# Antibody Fv mutations against beta-hydroxyacyl-(acyl-carrier-protein) dehydratase FabA/FabZ

Bacterial FabA/FabZ target sequence: MRPQPRPEAPVEGFFRFDPEAPLYREHFPGNPVVPGTLIIHAFLELLEPTGPWQPRRFRFLRFVPPGEYRYTVEPVEPGCVRCCLWRDGTAAVRGECVR

Starting Fv, numbered sequentially along each chain: VH: EVQLVQSGAEVKKPGASVKVSCKASGYTFTSYTMYWVRQAPGQGLEWIGEIKPRIIILNFNEKFKSRATLTVDTSTSTAYLELSSLRSEDTAVYYCARQDDLHYWGQGTLVTVSS VL: DIQMTQSPSSLSASVGDRVTITCKASQNVLSTVAWFQQKPGKAPKGLIRSATTLLSGVPSRFSGSGSGTDFTLTISSLQPEDFATYYCQQHSIGRRTFGQGTKVEIK

Predicted starting complex, target first:
Amino acid sequence: MRPQPRPEAPVEGFFRFDPEAPLYREHFPGNPVVPGTLIIHAFLELLEPTGPWQPRRFRFLRFVPPGEYRYTVEPVEPGCVRCCLWRDGTAAVRGECVR
Amino acid sequence: EVQLVQSGAEVKKPGASVKVSCKASGYTFTSYTMYWVRQAPGQGLEWIGEIKPRIIILNFNEKFKSRATLTVDTSTSTAYLELSSLRSEDTAVYYCARQDDLHYWGQGTLVTVSS
Amino acid sequence: DIQMTQSPSSLSASVGDRVTITCKASQNVLSTVAWFQQKPGKAPKGLIRSATTLLSGVPSRFSGSGSGTDFTLTISSLQPEDFATYYCQQHSIGRRTFGQGTKVEIK
């Protein structure tokens, strides 16, 4: 018997990390990178209406330069969602949020 | 006092674009999600999309995703909806609304699309 | 997509009546439901957030209940100014969906 889908619908949208934000000028010039903590914060802010949520098992598989990136949030089980940030069709960041 | 003041009515031809503004006052603009809703004559409310101004988070109704652009100008506390490739069924009143405990709405902007 | 189905689509009622409007979500939306009132030619006005929380300045005759998939707006004693169209809205993760509306008309 397979588990039924849980009540939170799968969702996708976009995060935009402004290339002109001052924090990226403090990295080496010509190679700015979005900090992993900012990416996790973006997911937590997205999820806030149904919160509180706690992030876990976030993996940063590829560098994320400033720019616009598709995110997905997919229910895994009640109170657990899988969070992914996509770069060029592959996951750059993957993790879970739980409540 | 929180206020959302929208730009004036627009008349457009099919295939054109429209850009509706929503100027916010009375609160910290970057702290709240702004979302956009439309209402065709005699019809219900239809969500278009939303934008969080602090870290830009963009979510859209799939129906509008390819044609709608949401932007903000934090220096003027103004949100914008641009809808392209207009058709007669896009004739509606367009509203901005702020998400929070008080659910503030703009006064609406009538966009008429006709030949 | 999460659908919000309102019932009834319209109703006729008299001043003083108790009015109940329901909204059913196609999926569990927890308590992320708001209720709005709209009068002809006007922007919607918020009534209830988070399924049960009355917004500031909204008369106490309005109340909301429910969680998960089944939600109710109740007007305990209908007043002349309450004849309007009412909408529910879910606001779970990254999406907002309105019900189709319930028109409350004077009998």

All structures and binding effects here were computed, and none was tested experimentally.

## 1. Heavy-chain R54K and light-chain G94E

Heavy-chain R54 in CDR-H2 grazed target E45, while light-chain G94 in CDR-L3 lay at the edge of target V11 and L46. R54K with G94E — predicted call: far worse. No reliable bound structure emerged, and the starting Fv remained the working design. Lysine kept the positive charge, whereas glutamate brought bulk and charge beside hydrophobic residues. That made G94E the likelier cause, though it was not tested alone.

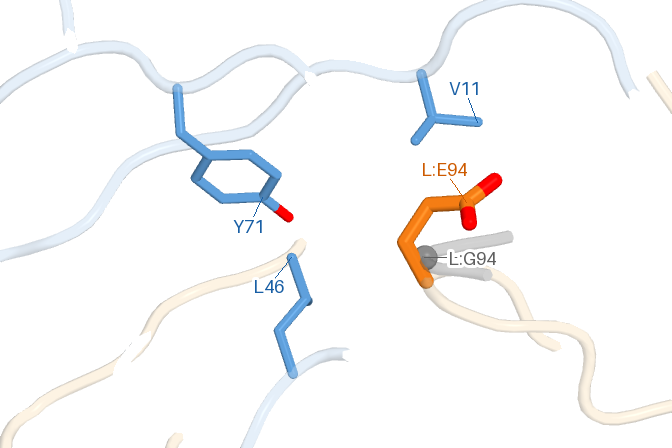
Light-chain G94E near target V11, L46 and Y71, with the old side chain gray, the new one orange and target residues blue. In every panel, a dashed line is a polar contact in that particular model; the text goes by what most predictions agree on, which may be fewer bonds.

## 2. Heavy-chain I57N and light-chain G94Y

Heavy-chain I57 in CDR-H2 rested against target F15 and L46, and light-chain G94 skimmed target V11 and L46. Introducing I57N and G94Y gave a steep decline in predicted binding. The complex again could not be modeled with confidence, and neither mutation was kept. Asparagine may have been too polar for this hydrophobic patch, or tyrosine too large for a glycine site.

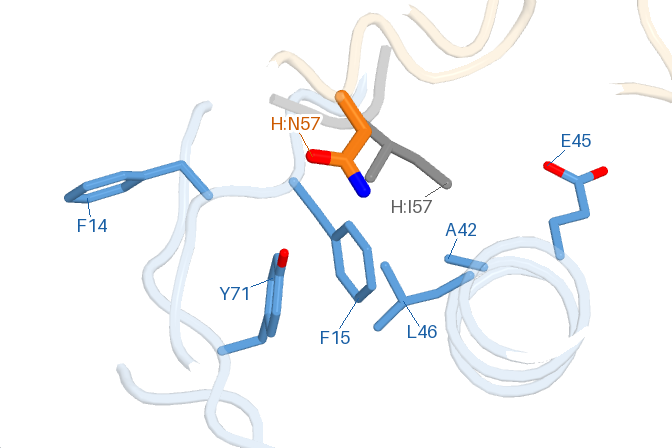
Heavy-chain I57N with target F15, A42, L46 and Y71.

## 3. Heavy-chain I57L and light-chain L30Y

Heavy-chain I57 contacted target F15 and L46, and light-chain L30 in CDR-L1 leaned on target T50. Basically, I57L with L30Y left predicted binding where it was, so the working design stood. Heavy-chain L57 kept its partners and added target Y71, while light-chain Y30 reached target R99 as well as T50. Heavy-chain K52 formed a salt bridge with target E45, and light-chain T32 met target P49. Both mutations preserved a surface suited to packing, which probably explained the tolerance, but the added contacts brought no clear benefit.

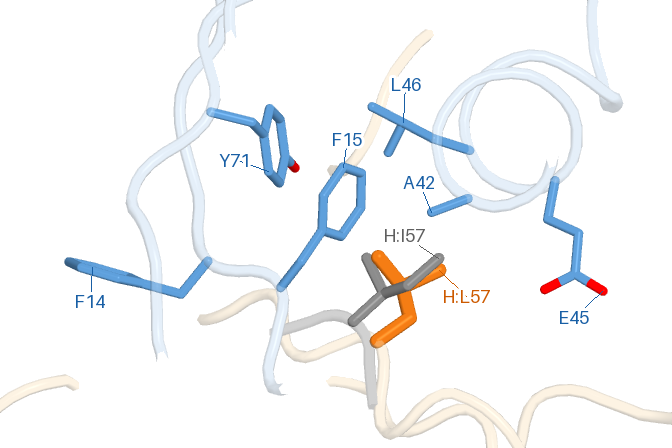
Heavy-chain I57L with target F15, L46 and Y71.

## 4. Heavy-chain K52R

Heavy-chain K52 in CDR-H2 only brushed target E45. Modeled engagement of the target by the K52R variant persisted essentially unchanged, and lysine was retained. The longer arginine lay against target E45 and formed a salt bridge with it. The cost of desolvating the charges may have offset their attraction.

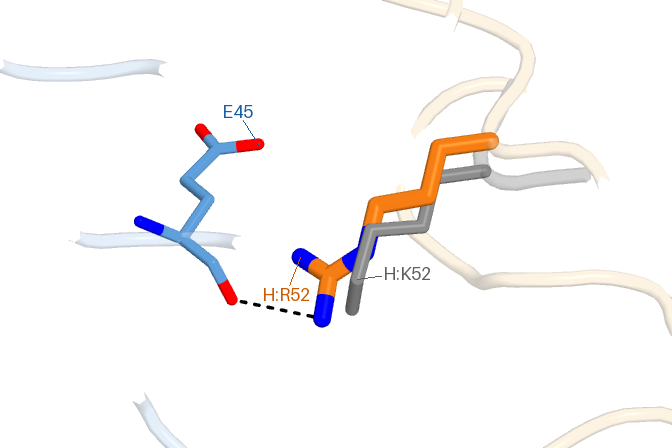
Heavy-chain K52R beside target E45.

## 5. Heavy-chain N59F and light-chain I93F

Heavy-chain N59 in CDR-H2 hydrogen-bonded to target Y71, and light-chain I93 in CDR-L3 nestled against target V11 and L47. For the N59F/I93F variant, predicted affinity declined, and both mutations were dropped. The Fv shifted, with heavy-chain F59 giving up the hydrogen bond to lie on target F15 and L46. Light-chain F93 added target V73 and a backbone hydrogen bond to target Y71. Heavy-chain K52 paired with target E45, and heavy-chain E62 moved away from the like-charged target E12. These apparent gains may not have repaid the lost asparagine bond or the rearrangement around the aromatic rings.

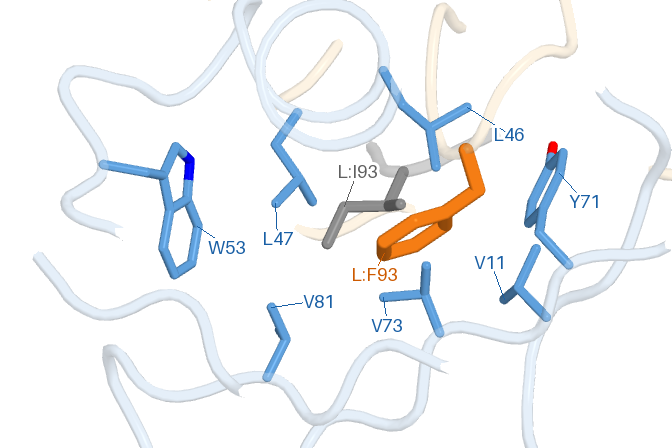
Light-chain I93F with target V11, L47, Y71 and V73.

## 6. Heavy-chain R54G and light-chain H91Y

Heavy-chain R54 had marginal contact with target E45, and light-chain H91 in CDR-L3 sat against target P49. R54G with H91Y — predicted call: better. This variant became the working design. Heavy-chain G54 made no lasting target contact, and light-chain Y91 stayed on target P49. Light-chain T32 joined it there, light-chain I93 reached target L46, and heavy-chain K52 formed a salt bridge with target E45. Tyrosine may have offered the proline a better aromatic face, or glycine may have eased the CDR-H2 turn; their contributions were not separated.

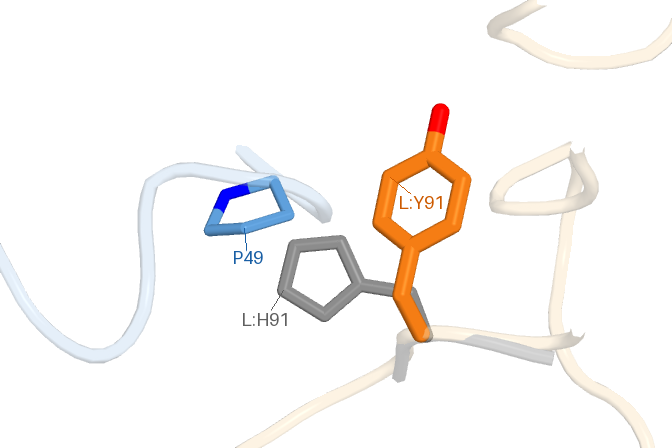
Light-chain H91Y beside target P49.

## 7. Light-chain N28R

Light-chain N28 in CDR-L1 made glancing contact with target E8. Introducing N28R brought a decline in predicted binding, so asparagine stayed. The arginine ended up near target R6 rather than pairing with E8, and light-chain T32 lost its contact with target P49. Repulsion between the arginines plausibly unsettled CDR-L1.

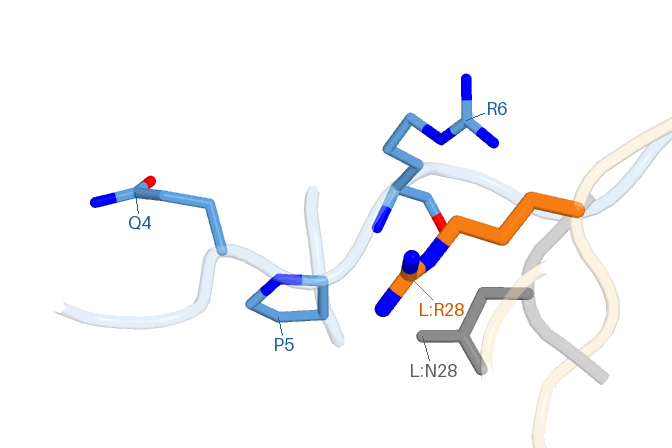
Light-chain N28R near target Q4, P5 and R6.

## 8. Heavy-chain L58N and light-chain L30T

Heavy-chain L58 in CDR-H2 made a backbone-to-backbone hydrogen bond with target F14, and light-chain L30 touched target T50. Basically, L58N with L30T pushed predicted binding sharply downward, and the working design was unchanged. No dependable binding arrangement was found. Both mutations made a leucine site more polar, and asparagine is also less suited to extended strands, so it may have weakened the backbone pairing. Neither could be singled out.

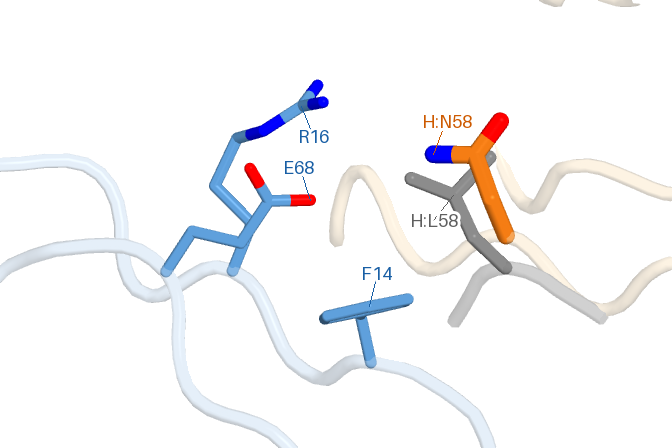
Heavy-chain L58N laid onto the earlier design's pose, with target F14, R16 and E68.

## 9. Heavy-chain L58V and light-chain Y91L

Heavy-chain L58 paired through its backbone with target F14, while light-chain Y91 covered target P49. Modeled engagement by the L58V/Y91L variant waned, and it was set aside. Heavy-chain V58 kept the pairing, added packing with target F14 and made a backbone hydrogen bond to target Y71, but heavy-chain N59 lost its own bond to Y71. Light-chain L91 scarcely reached target P49 and T50, and light-chain L30 and T32 let go of that loop, although light-chain I93 gained target T50 and W53. The looser hold on the loop and the lost asparagine bond could each have contributed.

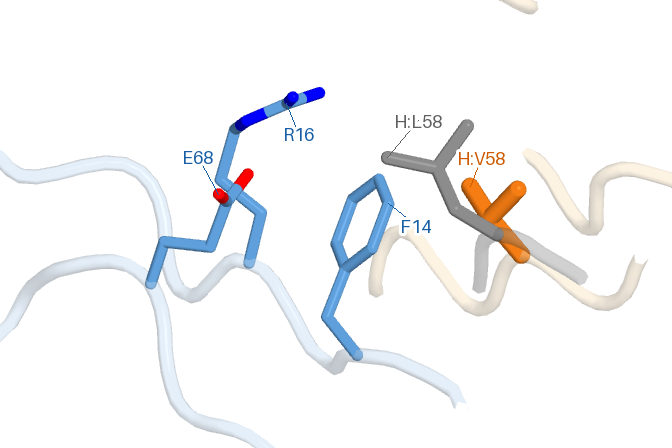
Heavy-chain L58V with target F14, R16 and E68.

## 10. Heavy-chain Y32K and I55P

Heavy-chain Y32 in CDR-H1 had no consistent target contact, whereas heavy-chain I55 in CDR-H2 lay on target helix residues L38, H41 and A42. For the Y32K/I55P variant, predicted affinity improved greatly, and it became the working design. Heavy-chain K32 also stayed clear of the target. Heavy-chain P55 kept target H41 and A42 and exchanged L38 for F17. Heavy-chain L58 gained packing with target F14 and light-chain R95 with target V11, while light-chain I93 left target L46. Proline may have stiffened CDR-H2 in a shape suited to backbone pairing, but an indirect effect of Y32K could not be excluded.

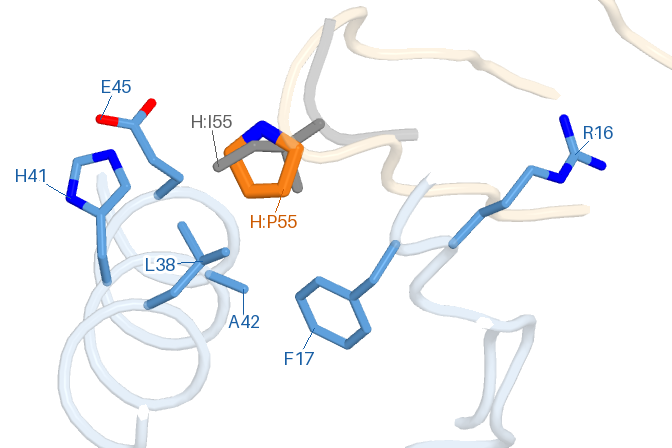
Heavy-chain I55P with target F17, L38, H41 and A42.

## 11. Heavy-chain K52I and I57L

In the working design, heavy-chain K52 now only skimmed target E45, and heavy-chain I57 contacted target F15, E45 and L46. K52I with I57L — predicted call: far worse. Neither was carried forward. The Fv moved, placing heavy-chain I52 against target E45 and heavy-chain L57 against target F15, F17 and A42. Heavy-chain P55 lost target A42, heavy-chain L58 lost its packing with target F14, and light-chain L30 left target T50. Since I57L was tolerated in variant 3, an uncharged isoleucine against glutamate was the stronger suspect, although leucine might have fitted the newer loop less well.

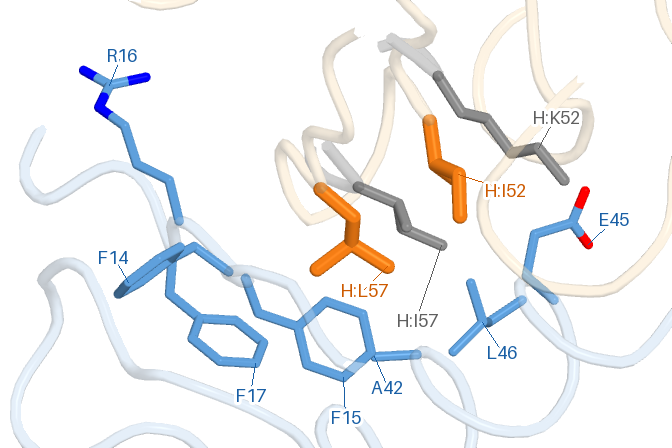
Heavy-chain I57L and K52I with target F15, F17, A42, E45 and L46.

## 12. Heavy-chain I57V and N59F

Heavy-chain I57 lay against target F15, E45 and L46, and heavy-chain N59 hydrogen-bonded to target Y71. Introducing I57V and N59F produced a large decline in predicted binding, leaving the working design in place. In a shifted complex, heavy-chain F59 took over target F15 and L46, while heavy-chain V57 merely grazed target R16. Heavy-chain I56 lost its packing with target R16, and heavy-chain L58 its backbone bond to target F14. Phenylalanine had found the same patch in variant 5, suggesting that it competed with heavy-chain position 57 and here displaced the smaller valine.

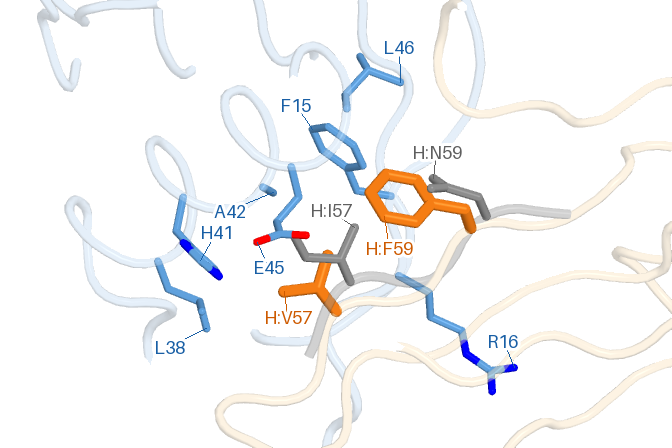
Heavy-chain I57V and N59F, with the old binder laid onto the new pose near target F15, R16 and L46.

## 13. Heavy-chain I56M and light-chain Y91L

Heavy-chain I56 in CDR-H2 held target R16 through both packing and a backbone-to-backbone hydrogen bond, and light-chain Y91 rested on target P49. Basically, I56M with Y91L drove predicted binding far downward, and the variant was discarded. Light-chain L91 still touched target P49, but the Fv slid so that heavy-chain M56 paired with the backbone of target D18 and lay against D18 and A21. Heavy-chain I57 lost target F15 and E45 and gained F17. Beta-branched isoleucine may have held the strand in register better than flexible methionine, though Y91L could have shared responsibility.

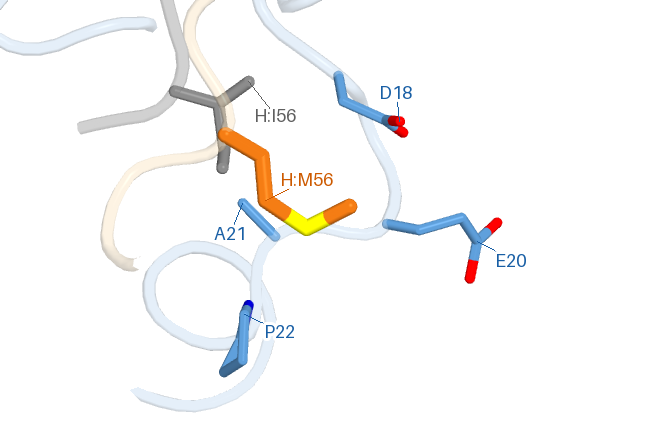
Heavy-chain I56M, with the old binder laid onto the new pose near target D18, E20, A21 and P22.

## 14. Heavy-chain N59M and light-chain I93V

Heavy-chain N59 hydrogen-bonded to target Y71, and light-chain I93 contacted target L47. Modeled engagement by the N59M/I93V variant waned markedly, so both original residues stayed. Heavy-chain M59 lay on target V11 without the hydrogen bond, and light-chain V93 touched target V11 and V73 instead of L47. Light-chain R95 also lost its hydrogen bond to the backbone of target E12. As with N59F, hydrophobic contact apparently failed to replace a well-placed polar bond, although the shorter valine may also have mattered.

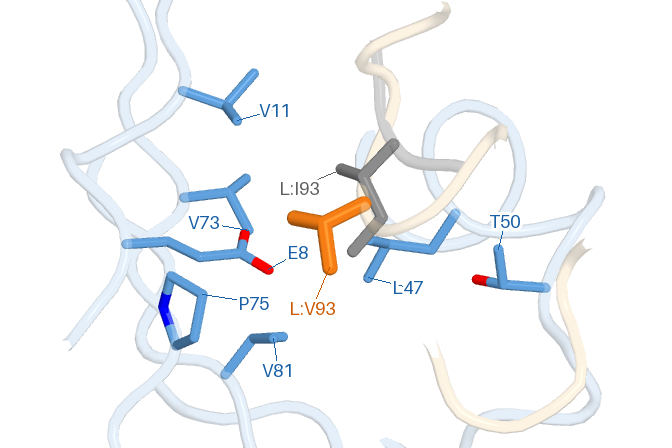
Light-chain I93V with target V11, L47 and V73.

## 15. Heavy-chain P53L

Heavy-chain P53 in CDR-H2 had no persistent contact with the target. For the P53L variant, predicted affinity improved, and it became the working design. The leucine made no such contact either, so the interface did not explain the gain. Removing a proline may have relaxed a loop that now carried another at heavy-chain position 55.

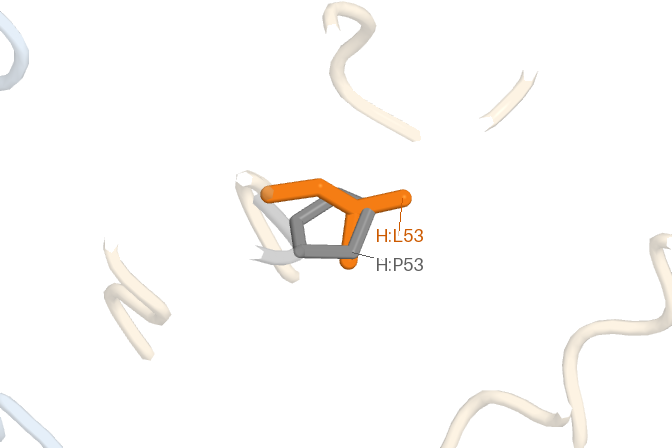
Close-up of heavy-chain P53L, with no target residue near enough to be drawn.

## The resulting design and the target's preferences

The best design carried heavy-chain Y32K, P53L, R54G and I55P with light-chain H91Y. Its interface was modeled with confidence, and its predicted binding was far better than the starting Fv's.

Final sequence: VH: EVQLVQSGAEVKKPGASVKVSCKASGYTFTSKTMYWVRQAPGQGLEWIGEIKLGPIILNFNEKFKSRATLTVDTSTSTAYLELSSLRSEDTAVYYCARQDDLHYWGQGTLVTVSS VL: DIQMTQSPSSLSASVGDRVTITCKASQNVLSTVAWFQQKPGKAPKGLIRSATTLLSGVPSRFSGSGSGTDFTLTISSLQPEDFATYYCQQYSIGRRTFGQGTKVEIK

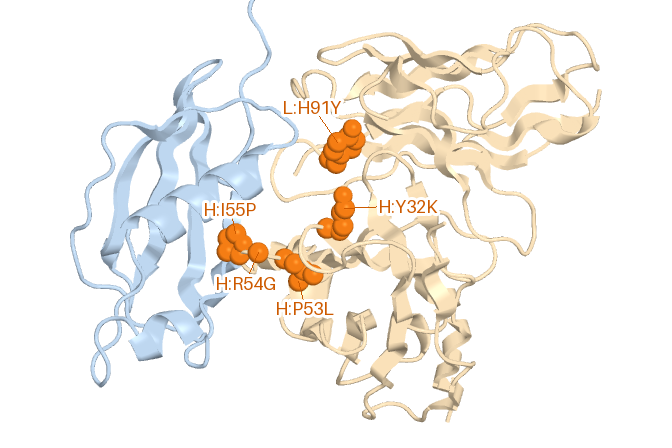
The whole final complex, with the target pale blue, the binder pale orange and side chains differing from the start as orange spheres.

The predictions favored an interface built around CDR-H2, with heavy-chain I56 and L58 pairing through their backbones with target R16 and F14. They supported hydrophobic, strand-compatible side chains at both positions, isoleucine at heavy-chain 57 against target F15, A42 and L46, and asparagine at heavy-chain 59 to bond with target Y71. Heavy-chain P55 sat against target H41 and A42, preceded by L53 and G54, which seemed to act through loop shape. Lysine or arginine suited heavy-chain 52 near target E45, though a salt bridge there did not itself signal improvement. Heavy-chain K65 supplied an untested salt bridge to target E12.

On the light chain, the predictions favored aromatic Y91 on target P49, flanked by L30 and T32 along the P49–T50 loop. They also supported keeping I93 against target V11 and L47, and R95 bonded to the backbone of target E12.

The clearest mutation to avoid was light-chain N28R, which placed a positive charge near target R6. Evidence from paired mutations also argued against replacing light-chain G94 with large residues, putting leucine at light-chain 91, making heavy-chain 57 or 58 polar, or making heavy-chain 52 or 59 hydrophobic. Extra contacts did not rescue predicted binding when the strand pairing shifted or the heavy-chain N59 hydrogen bond was lost.